Substitutions in a nanobody against an Actinomycetes carrier domain-containing protein

The target is a carrier domain-containing protein from Actinomycetes.

Target sequence: MNSPGPTSPVTGLRDWLRERVAHYAERDPGSIDPAARLTAYGLDSVYALILCGDLEDHTGIVLEPTVVWDHPTIDGLAAHIEGLAARTGSPGDAR

Starting nanobody, numbered sequentially along the chain: QVQLVESGGGLVQAGGSLRLSCAASGLSREPYLMGWFRQAPGKEREFVAAIFKSGRIYYADSVKGRFTISRDNSKNTQYLQMNSLKPEDTAVYYCAAVFRGEEDPLDIDLYWGQGTQVTVSS

The two are predicted to dock like this:
Amino acid sequence: MNSPGPTSPVTGLRDWLRERVAHYAERDPGSIDPAARLTAYGLDSVYALILCGDLEDHTGIVLEPTVVWDHPTIDGLAAHIEGLAARTGSPGDAR
Amino acid sequence: QVQLVESGGGLVQAGGSLRLSCAASGLSREPYLMGWFRQAPGKEREFVAAIFKSGRIYYADSVKGRFTISRDNSKNTQYLQMNSLKPEDTAVYYCAAVFRGEEDPLDIDLYWGQGTQVTVSS
């Protein structure tokens, strides 16, 4: 299994996402299930857009606008973005 | 306080067009994003189109190529041009505006309009 390098823009992305989702849901990060759909925490499609913007700012990776809808769990979203980073190798890659 | 007022909804035949407007008042600063969402009977509210402060525009796959979002900054108004309408586009359409907190960008202020009904008959 190929992991991102230690200086990768996606290092710790699951933990980062858990913290961010917890913040928007007003919950403790430890209570966030990374396999649950974000809608289970009351985070609707507006928060999906907000989170997409957060991810672009955090990682520097330009993302498809539907990425959170296509990958609606922390695990799925993180895996997708990690795969993008491994293929491009560069933060801020123009799309 | 920010207020959003939608207009332009109505009844239209399949294949027809409508233009929705969302007039914003009480803006003290530019929103992080503005967008259109819709809710059909018995369904959850779903994303339609959005324009971010950066100028980036997003569309739901179901409306790409048929709907166009645009903005007139001089009037604090955004528009949704809806062409080639289908019965499945029938819904209440809501305008939304999102602001981030000035001191803490993780703080979110979210405003909704009252909605405008769009009905597309076959």

All structures and binding outcomes here come from a prediction model, not from measurement.

Round 1 makes Tyr58→Ser/Ile108→Asp in the starting nanobody, the initial template. Binder Tyr58, in CDR2, rests on target Pro65, and Ile108, in CDR3, sits among target Tyr24, Tyr47 and Ile50. It would seem that the pair leaves predicted affinity lower. Ser58 still meets Pro65, while Asp108 trades its nonpolar contacts for a hydrogen bond to Tyr24 and lies near target Asp54. Lost packing and charge repulsion are plausible causes, though neither substitution is tested alone.

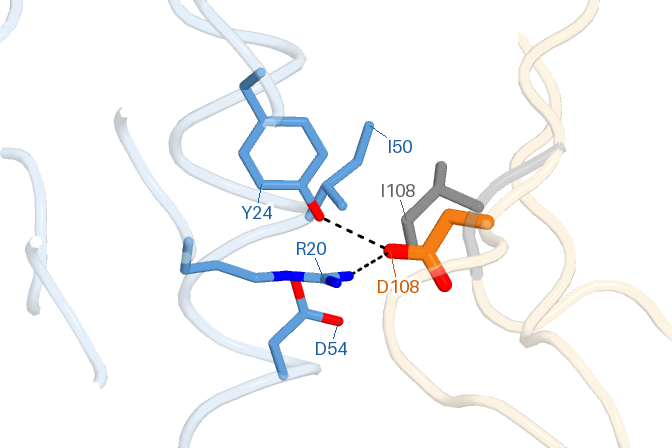
Ile108→Asp, with the old binder laid onto the new pose, the old side chain gray, the new one orange, and target Arg20, Tyr24, Ile50 and Asp54 blue. These views use one predicted model apiece and draw its polar contacts as dashes; a bond that most other predictions lack is treated as absent in the text.

Round 2 tries Arg100→Tyr in CDR3, where the arginine forms a salt bridge with target Asp54. The binder with this substitution is predicted to underperform the template. Tyr100 touches Asp54 and hydrogen-bonds to it, and contacts appear elsewhere, including binder Tyr32 with target Asp57. A neutral hydroxyl is probably a poor replacement for a positive charge beside this carboxylate.

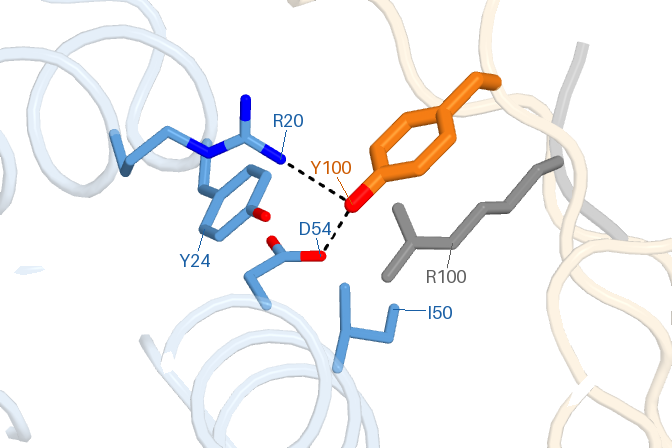
Arg100→Tyr beside target Arg20, Tyr24, Ile50 and Asp54.

Round 3 makes Leu110→Phe at a CDR3 position that leans on target Val46. The variant comes out about level in predicted affinity, and the template stays. Phe110 also reaches target Tyr47 and Ile50, but binder Ile108 loses Tyr47, so the larger ring may simply redistribute the packing.

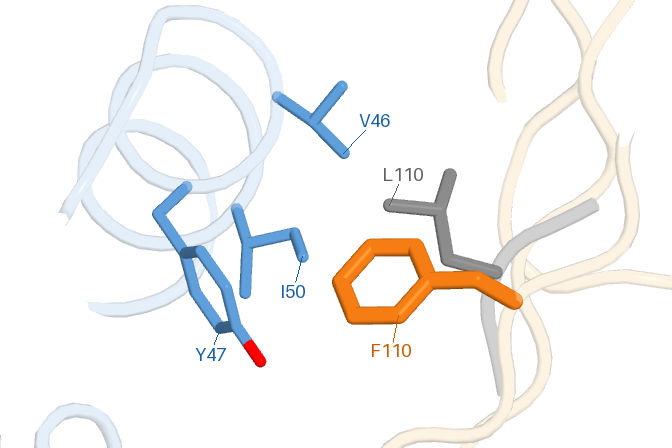
Leu110→Phe with target Val46, Tyr47 and Ile50.

Round 4 tries Arg56→Lys in CDR2, where the arginine pairs with target Glu56. It would seem that this leaves computed affinity about where it was, and the template is unchanged. Lys56 keeps the salt bridge, which suggests that either cation serves. A new bridge from binder Lys64 to target Glu64 brings no evident benefit.

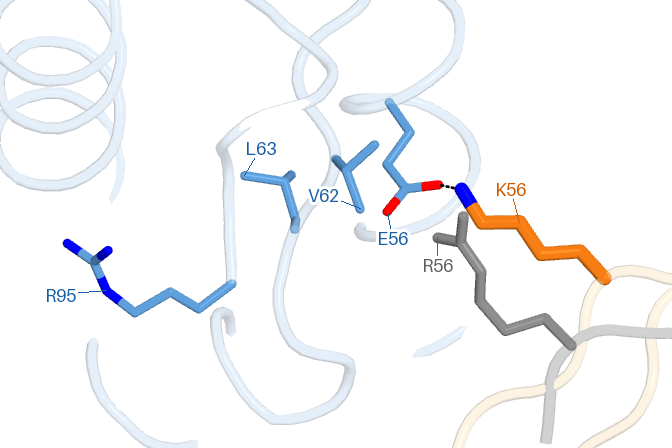
Arg56→Lys near target Glu56, Val62, Leu63 and Arg95.

Round 5 makes Leu110→Ile, again replacing the leucine against target Val46. The binder with Ile110 is predicted to outbind the template and takes its place. Ile110 keeps Val46 and adds target Tyr47 without displacing binder Ile108 from it. Branching nearer the backbone may fit this nonpolar patch better than either leucine or phenylalanine.

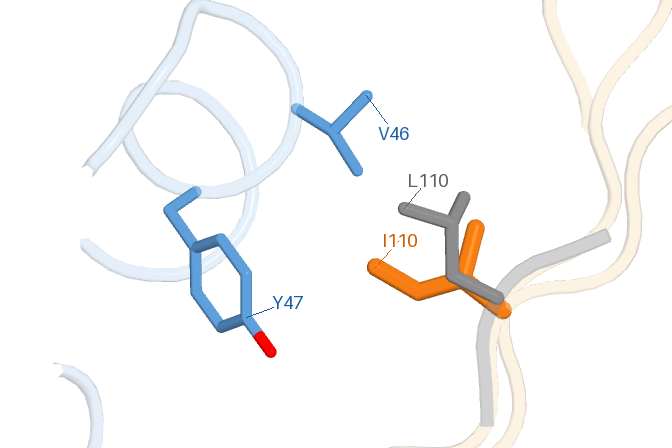
Leu110→Ile with target Val46 and Tyr47.

Round 6 tries Arg100→Leu. In the current template, the arginine bridges to target Asp54 and hydrogen-bonds to target Tyr24. The variant shows a predicted loss of affinity. Leu100 finds no lasting contact, as might be expected of a side chain offering neither charge nor a hydrogen-bond donor.

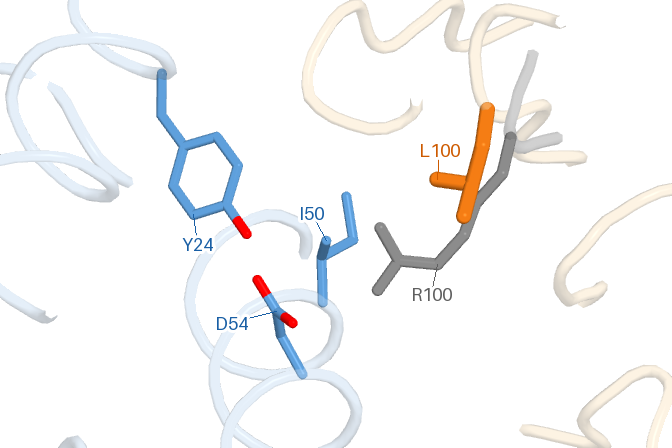
Arg100→Leu beside target Tyr24, Ile50 and Asp54.

Round 7 makes Arg56→Trp, replacing a residue that pairs with target Glu56 and hydrogen-bonds to the backbone of target Leu63. It would seem that tryptophan leaves modelled affinity lower. The ring lies against Glu56 but makes neither polar interaction. The likely cost is giving these up for bulk beside a carboxylate, with nothing gained in compensation.

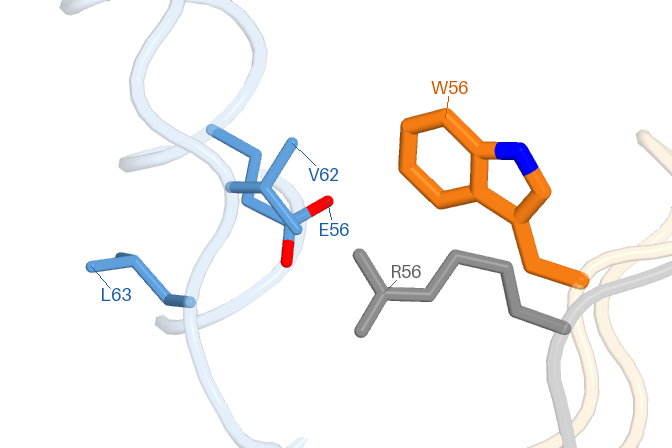
Arg56→Trp near target Glu56, Val62 and Leu63.

Round 8 tries Ile108→Met, where the isoleucine nestles against target Tyr24, Tyr47 and Ile50. The binder with methionine underperforms the template in the prediction. Met108 retains only Ile50, and binder Arg100 loses its hydrogen bond to Tyr24, although binder Asp107 gains one to target His23. Being nonpolar appears insufficient here, and the compact, branched shape probably matters.

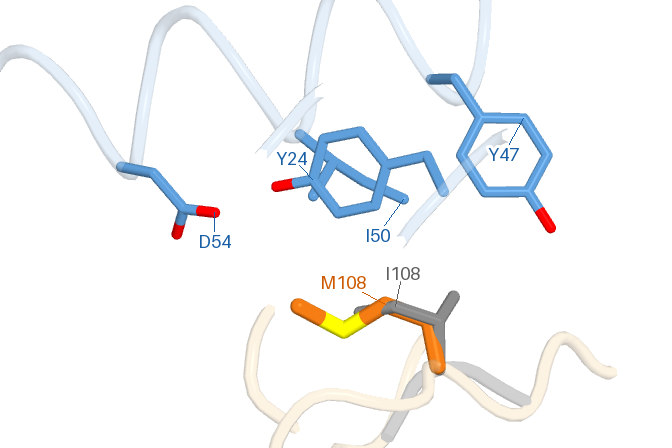
Ile108→Met among target Tyr24, Tyr47, Ile50 and Asp54.

Round 9 combines Phe52→Leu/Leu106→Asp. Binder Phe52, in CDR2, covers target Leu49, while Leu106, in CDR3, lies along target Arg20 and His23 and hydrogen-bonds to His23 through its backbone. The variant gives a predicted affinity loss. Asp106 keeps the His23 contacts and forms a salt bridge with Arg20, but Leu52 only grazes target Gly53. The new bridge apparently does not repay the lost nonpolar contact, though either substitution could be responsible.

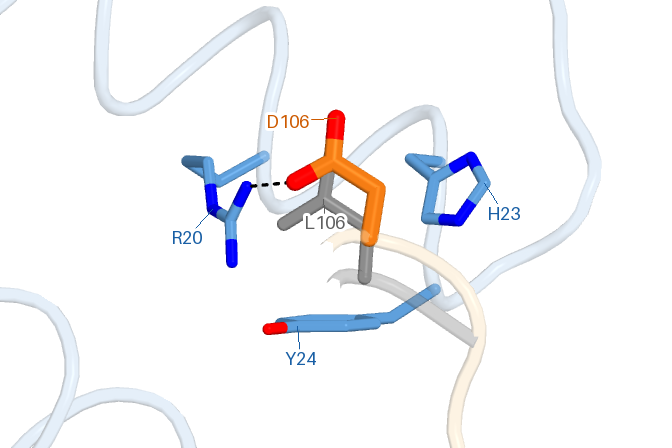
Leu106→Asp with target Arg20, His23 and Tyr24.

Round 10 combines Phe52→Tyr/Arg56→Ser, changing the ring on target Leu49 and the arginine that engages target Glu56 and Leu63. It would seem that the pair leaves predicted affinity higher, and both substitutions enter the template. Tyr52 hydrogen-bonds to the Leu49 backbone, while Ser56 has no persistent partner. Binder Arg100 gains a hydrogen bond to the backbone of target Ile50, and binder Ile108 loses target Tyr47. The new backbone bonds may outweigh the lost salt bridge, but neither substitution can be credited alone.

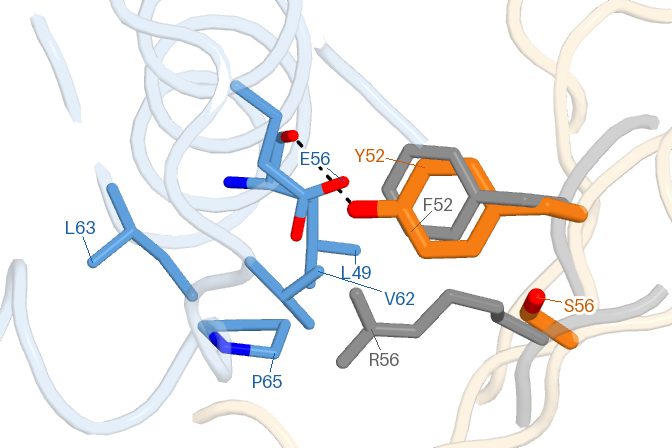
Phe52→Tyr/Arg56→Ser with target Leu49, Glu56, Val62, Leu63 and Pro65.

Round 11 makes Tyr58→Phe/Ile108→Ser. Binder Tyr58 now rests on target Glu64 and Pro65, and Ile108 on target Tyr24 and Ile50. The binder with both is predicted to fall far short of the template. Phe58 keeps its partners and adds target Leu63, whereas Ser108 only brushes its own. Binder Arg100 loses its bond to Ile50 and sits near the like charge of target Arg20. Shrinking residue 108 is the likelier cause, though it is not isolated.

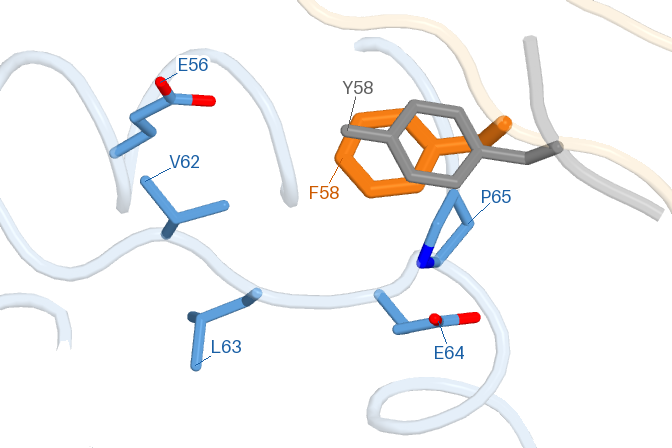
Tyr58→Phe near target Glu56, Val62, Leu63, Glu64 and Pro65.

Round 12 tries Arg100→His/Ile110→Tyr. The arginine holds target Asp54 and the Ile50 backbone, and the isoleucine meets target Val46 and Tyr47. The variant shows a large predicted affinity loss. His100 makes only a hydrogen bond to Asp54, and Tyr110 keeps its neighbours while bonding to target Asp44. Among other shifts, binder Leu106 loses its backbone bond to target His23. Histidine's mostly neutral state may explain the drop, and the bulk of tyrosine may contribute.

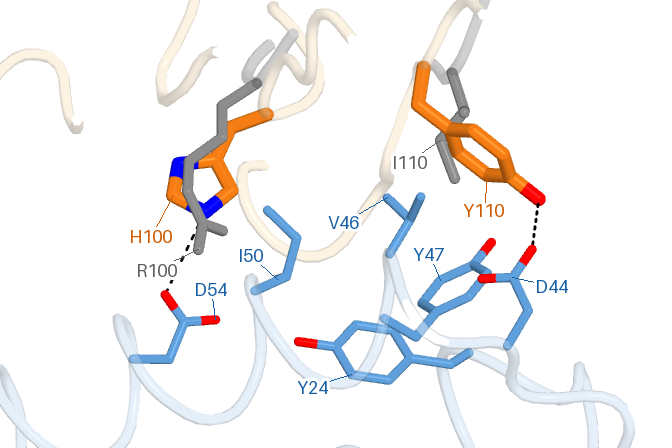
Arg100→His/Ile110→Tyr with target Tyr24, Asp44, Val46, Tyr47, Ile50 and Asp54.

Round 13 makes Val98→Arg in CDR3, where the valine sits against target Ile50. It would seem that arginine leaves predicted affinity far lower. The variant cannot be placed reliably on the target, so its contacts are unknown. A long, charged side chain plausibly fails to fit this small nonpolar site.

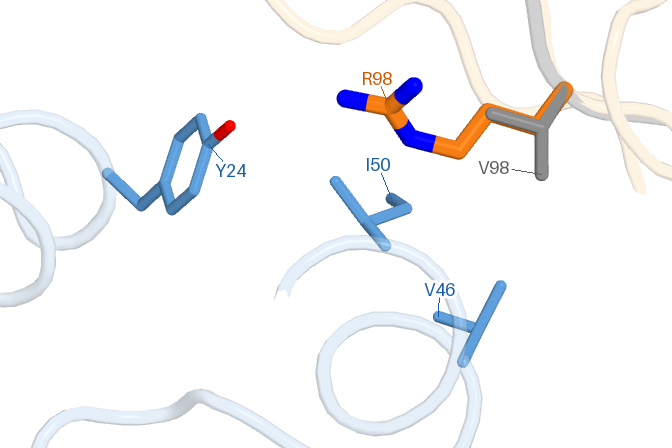
Val98→Arg, with the variant laid onto the earlier design's pose, beside target Tyr24, Val46 and Ile50.

Round 14 combines Ile108→Ala/Ile110→Tyr. The first isoleucine touches target Tyr24 and Ile50, the second target Val46 and Tyr47. The binder with this pair is computed to underperform the template by a wide margin. Ala108 loses Tyr24, while Tyr110 keeps its partners. Binder Arg100 gains a salt bridge to target Asp57 but releases the Ile50 backbone. An underfilled site at 108 would fit earlier rounds, although Tyr110 may share the cost.

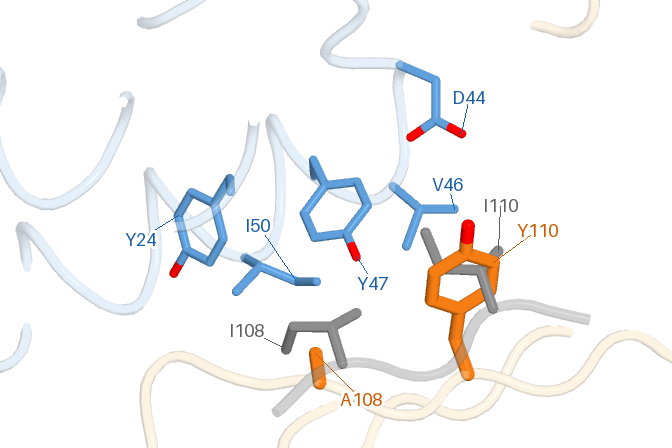
Ile108→Ala/Ile110→Tyr with target Tyr24, Asp44, Val46, Tyr47 and Ile50.

Round 15 tries Arg100→Tyr/Leu106→Phe, replacing the arginine on target Asp54 and Ile50 and the leucine on target Arg20 and His23. The variant brings a large loss in modelled affinity. Phe106 reproduces the leucine's contacts, but Tyr100 is left with a hydrogen bond to Asp54. Since Arg100→Tyr alone also lowers predicted affinity in round 2, the missing charge is probably part of the cause.

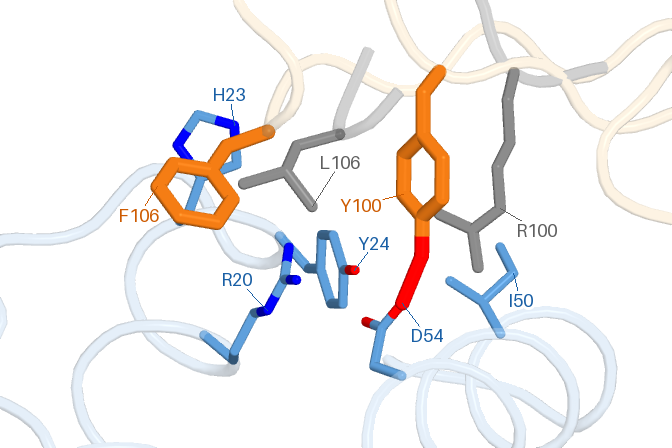
Arg100→Tyr/Leu106→Phe beside target Arg20, His23, Tyr24, Ile50 and Asp54.

Round 16 makes Tyr32→Asp in CDR1, where the tyrosine just skims target Gly53. It would seem that this leaves computed affinity much lower. Asp32 makes no stable contact, and so small a change in contacts does not explain the result. The ring may support the binder's loops, or the added charge may be unwelcome near the target's acidic residues.

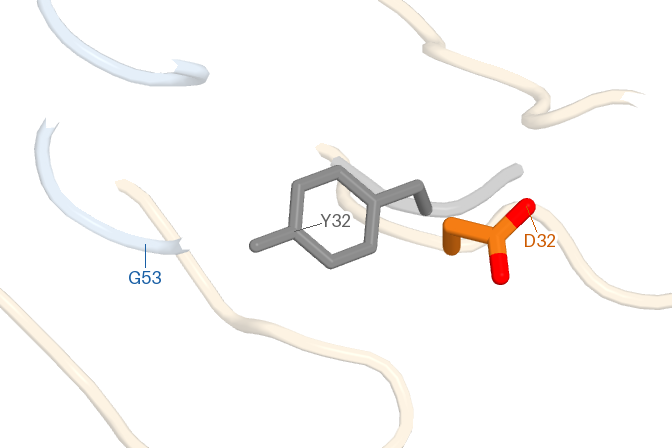
Tyr32→Asp near target Gly53.

Round 17 combines Tyr32→His/Tyr52→Ser, changing the ring beside target Gly53 and the one bonded to the backbone of target Leu49. The binder with both is predicted to trail far behind the template. Neither new residue holds a target contact, and binder Arg100 loses its bond to target Ile50, though binder Ile108 regains target Tyr47. The shorter side chains probably cannot reach, but their separate effects are unknown.

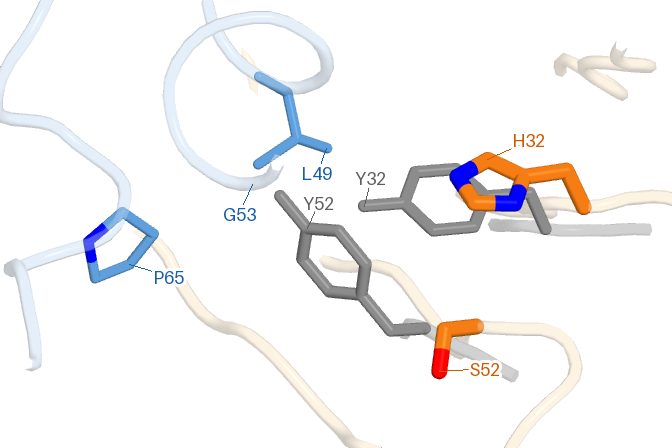
Tyr32→His/Tyr52→Ser with target Leu49, Gly53 and Pro65.

Round 18 tries Arg100→Leu/Leu106→Gln, again altering the residues that meet target Asp54 and Ile50 and target Arg20 and His23, respectively. The variant gives a large predicted affinity loss. Gln106 stays against Arg20, hydrogen-bonds to it and keeps the backbone bond to His23, but no longer lies against that histidine. Leu100 is disengaged, as in round 6, which likely accounts for at least some of the drop.

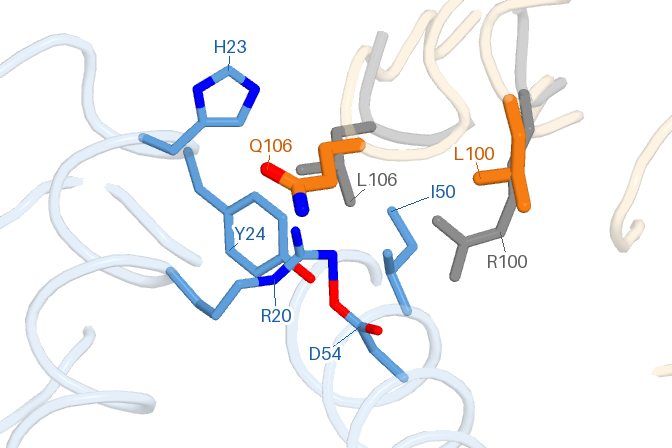
Arg100→Leu/Leu106→Gln beside target Arg20, His23, Tyr24, Ile50 and Asp54.

The best design is the template from round 10, carrying Phe52→Tyr/Arg56→Ser/Leu110→Ile. It is predicted to bind far better than the starting nanobody, with moderate confidence in the modelled interface.

Final sequence: QVQLVESGGGLVQAGGSLRLSCAASGLSREPYLMGWFRQAPGKEREFVAAIYKSGSIYYADSVKGRFTISRDNSKNTQYLQMNSLKPEDTAVYYCAAVFRGEEDPLDIDIYWGQGTQVTVSS

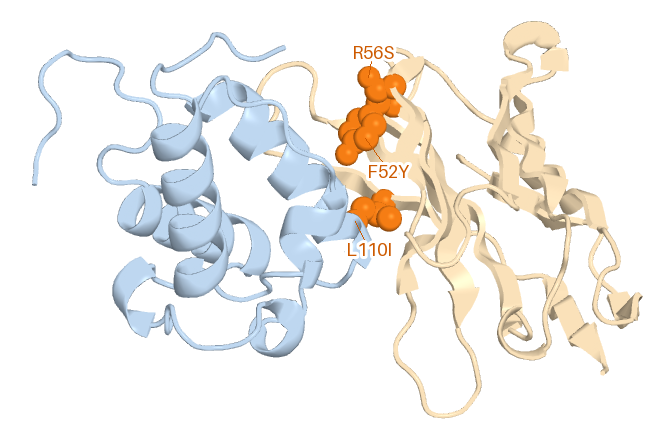
The whole final complex, with the target pale blue, the binder pale orange and the side chains that differ from the start as orange spheres.

The predictions favor a binder that covers the target's nonpolar helical patch of Val46, Tyr47, Leu49 and Ile50, together with nearby Tyr24. In CDR3, that means compact, branched side chains: Val98 on Ile50, Ile108 on Tyr24 and Ile50, and Ile110 on Val46 and Tyr47. Binder Leu33, Phe37, Phe47, Ala50 and Trp112 complete the cover around target Val46 and Leu49, with Phe47 reaching target Trp69, but alternatives at these positions are untested.

Around that patch, the predictions favor binder Arg100 for its salt bridge to target Asp54, and Tyr52 bonded to the backbone of target Leu49, a benefit seen only together with Ser56. In that pairing, the bridge to target Glu56 is dispensable. Binder Tyr32 is worth keeping despite its slight contact. Binder Leu106, on target Arg20 and His23, and Tyr58, on target Glu64 and Pro65, are reasonable defaults, though each is varied only in pairs.

The predictions disfavor a neutral residue at binder position 100, arginine at 98, aspartate at 32, tryptophan at 56 and methionine at 108. Small or polar residues at 108 appear only in losing pairs, and no variant with an aromatic ring at 110 improves on its template. Added hydrogen bonds and salt bridges do not raise predicted affinity in variants that give up the charge at 100 or the close fit of Ile108 against target Tyr24.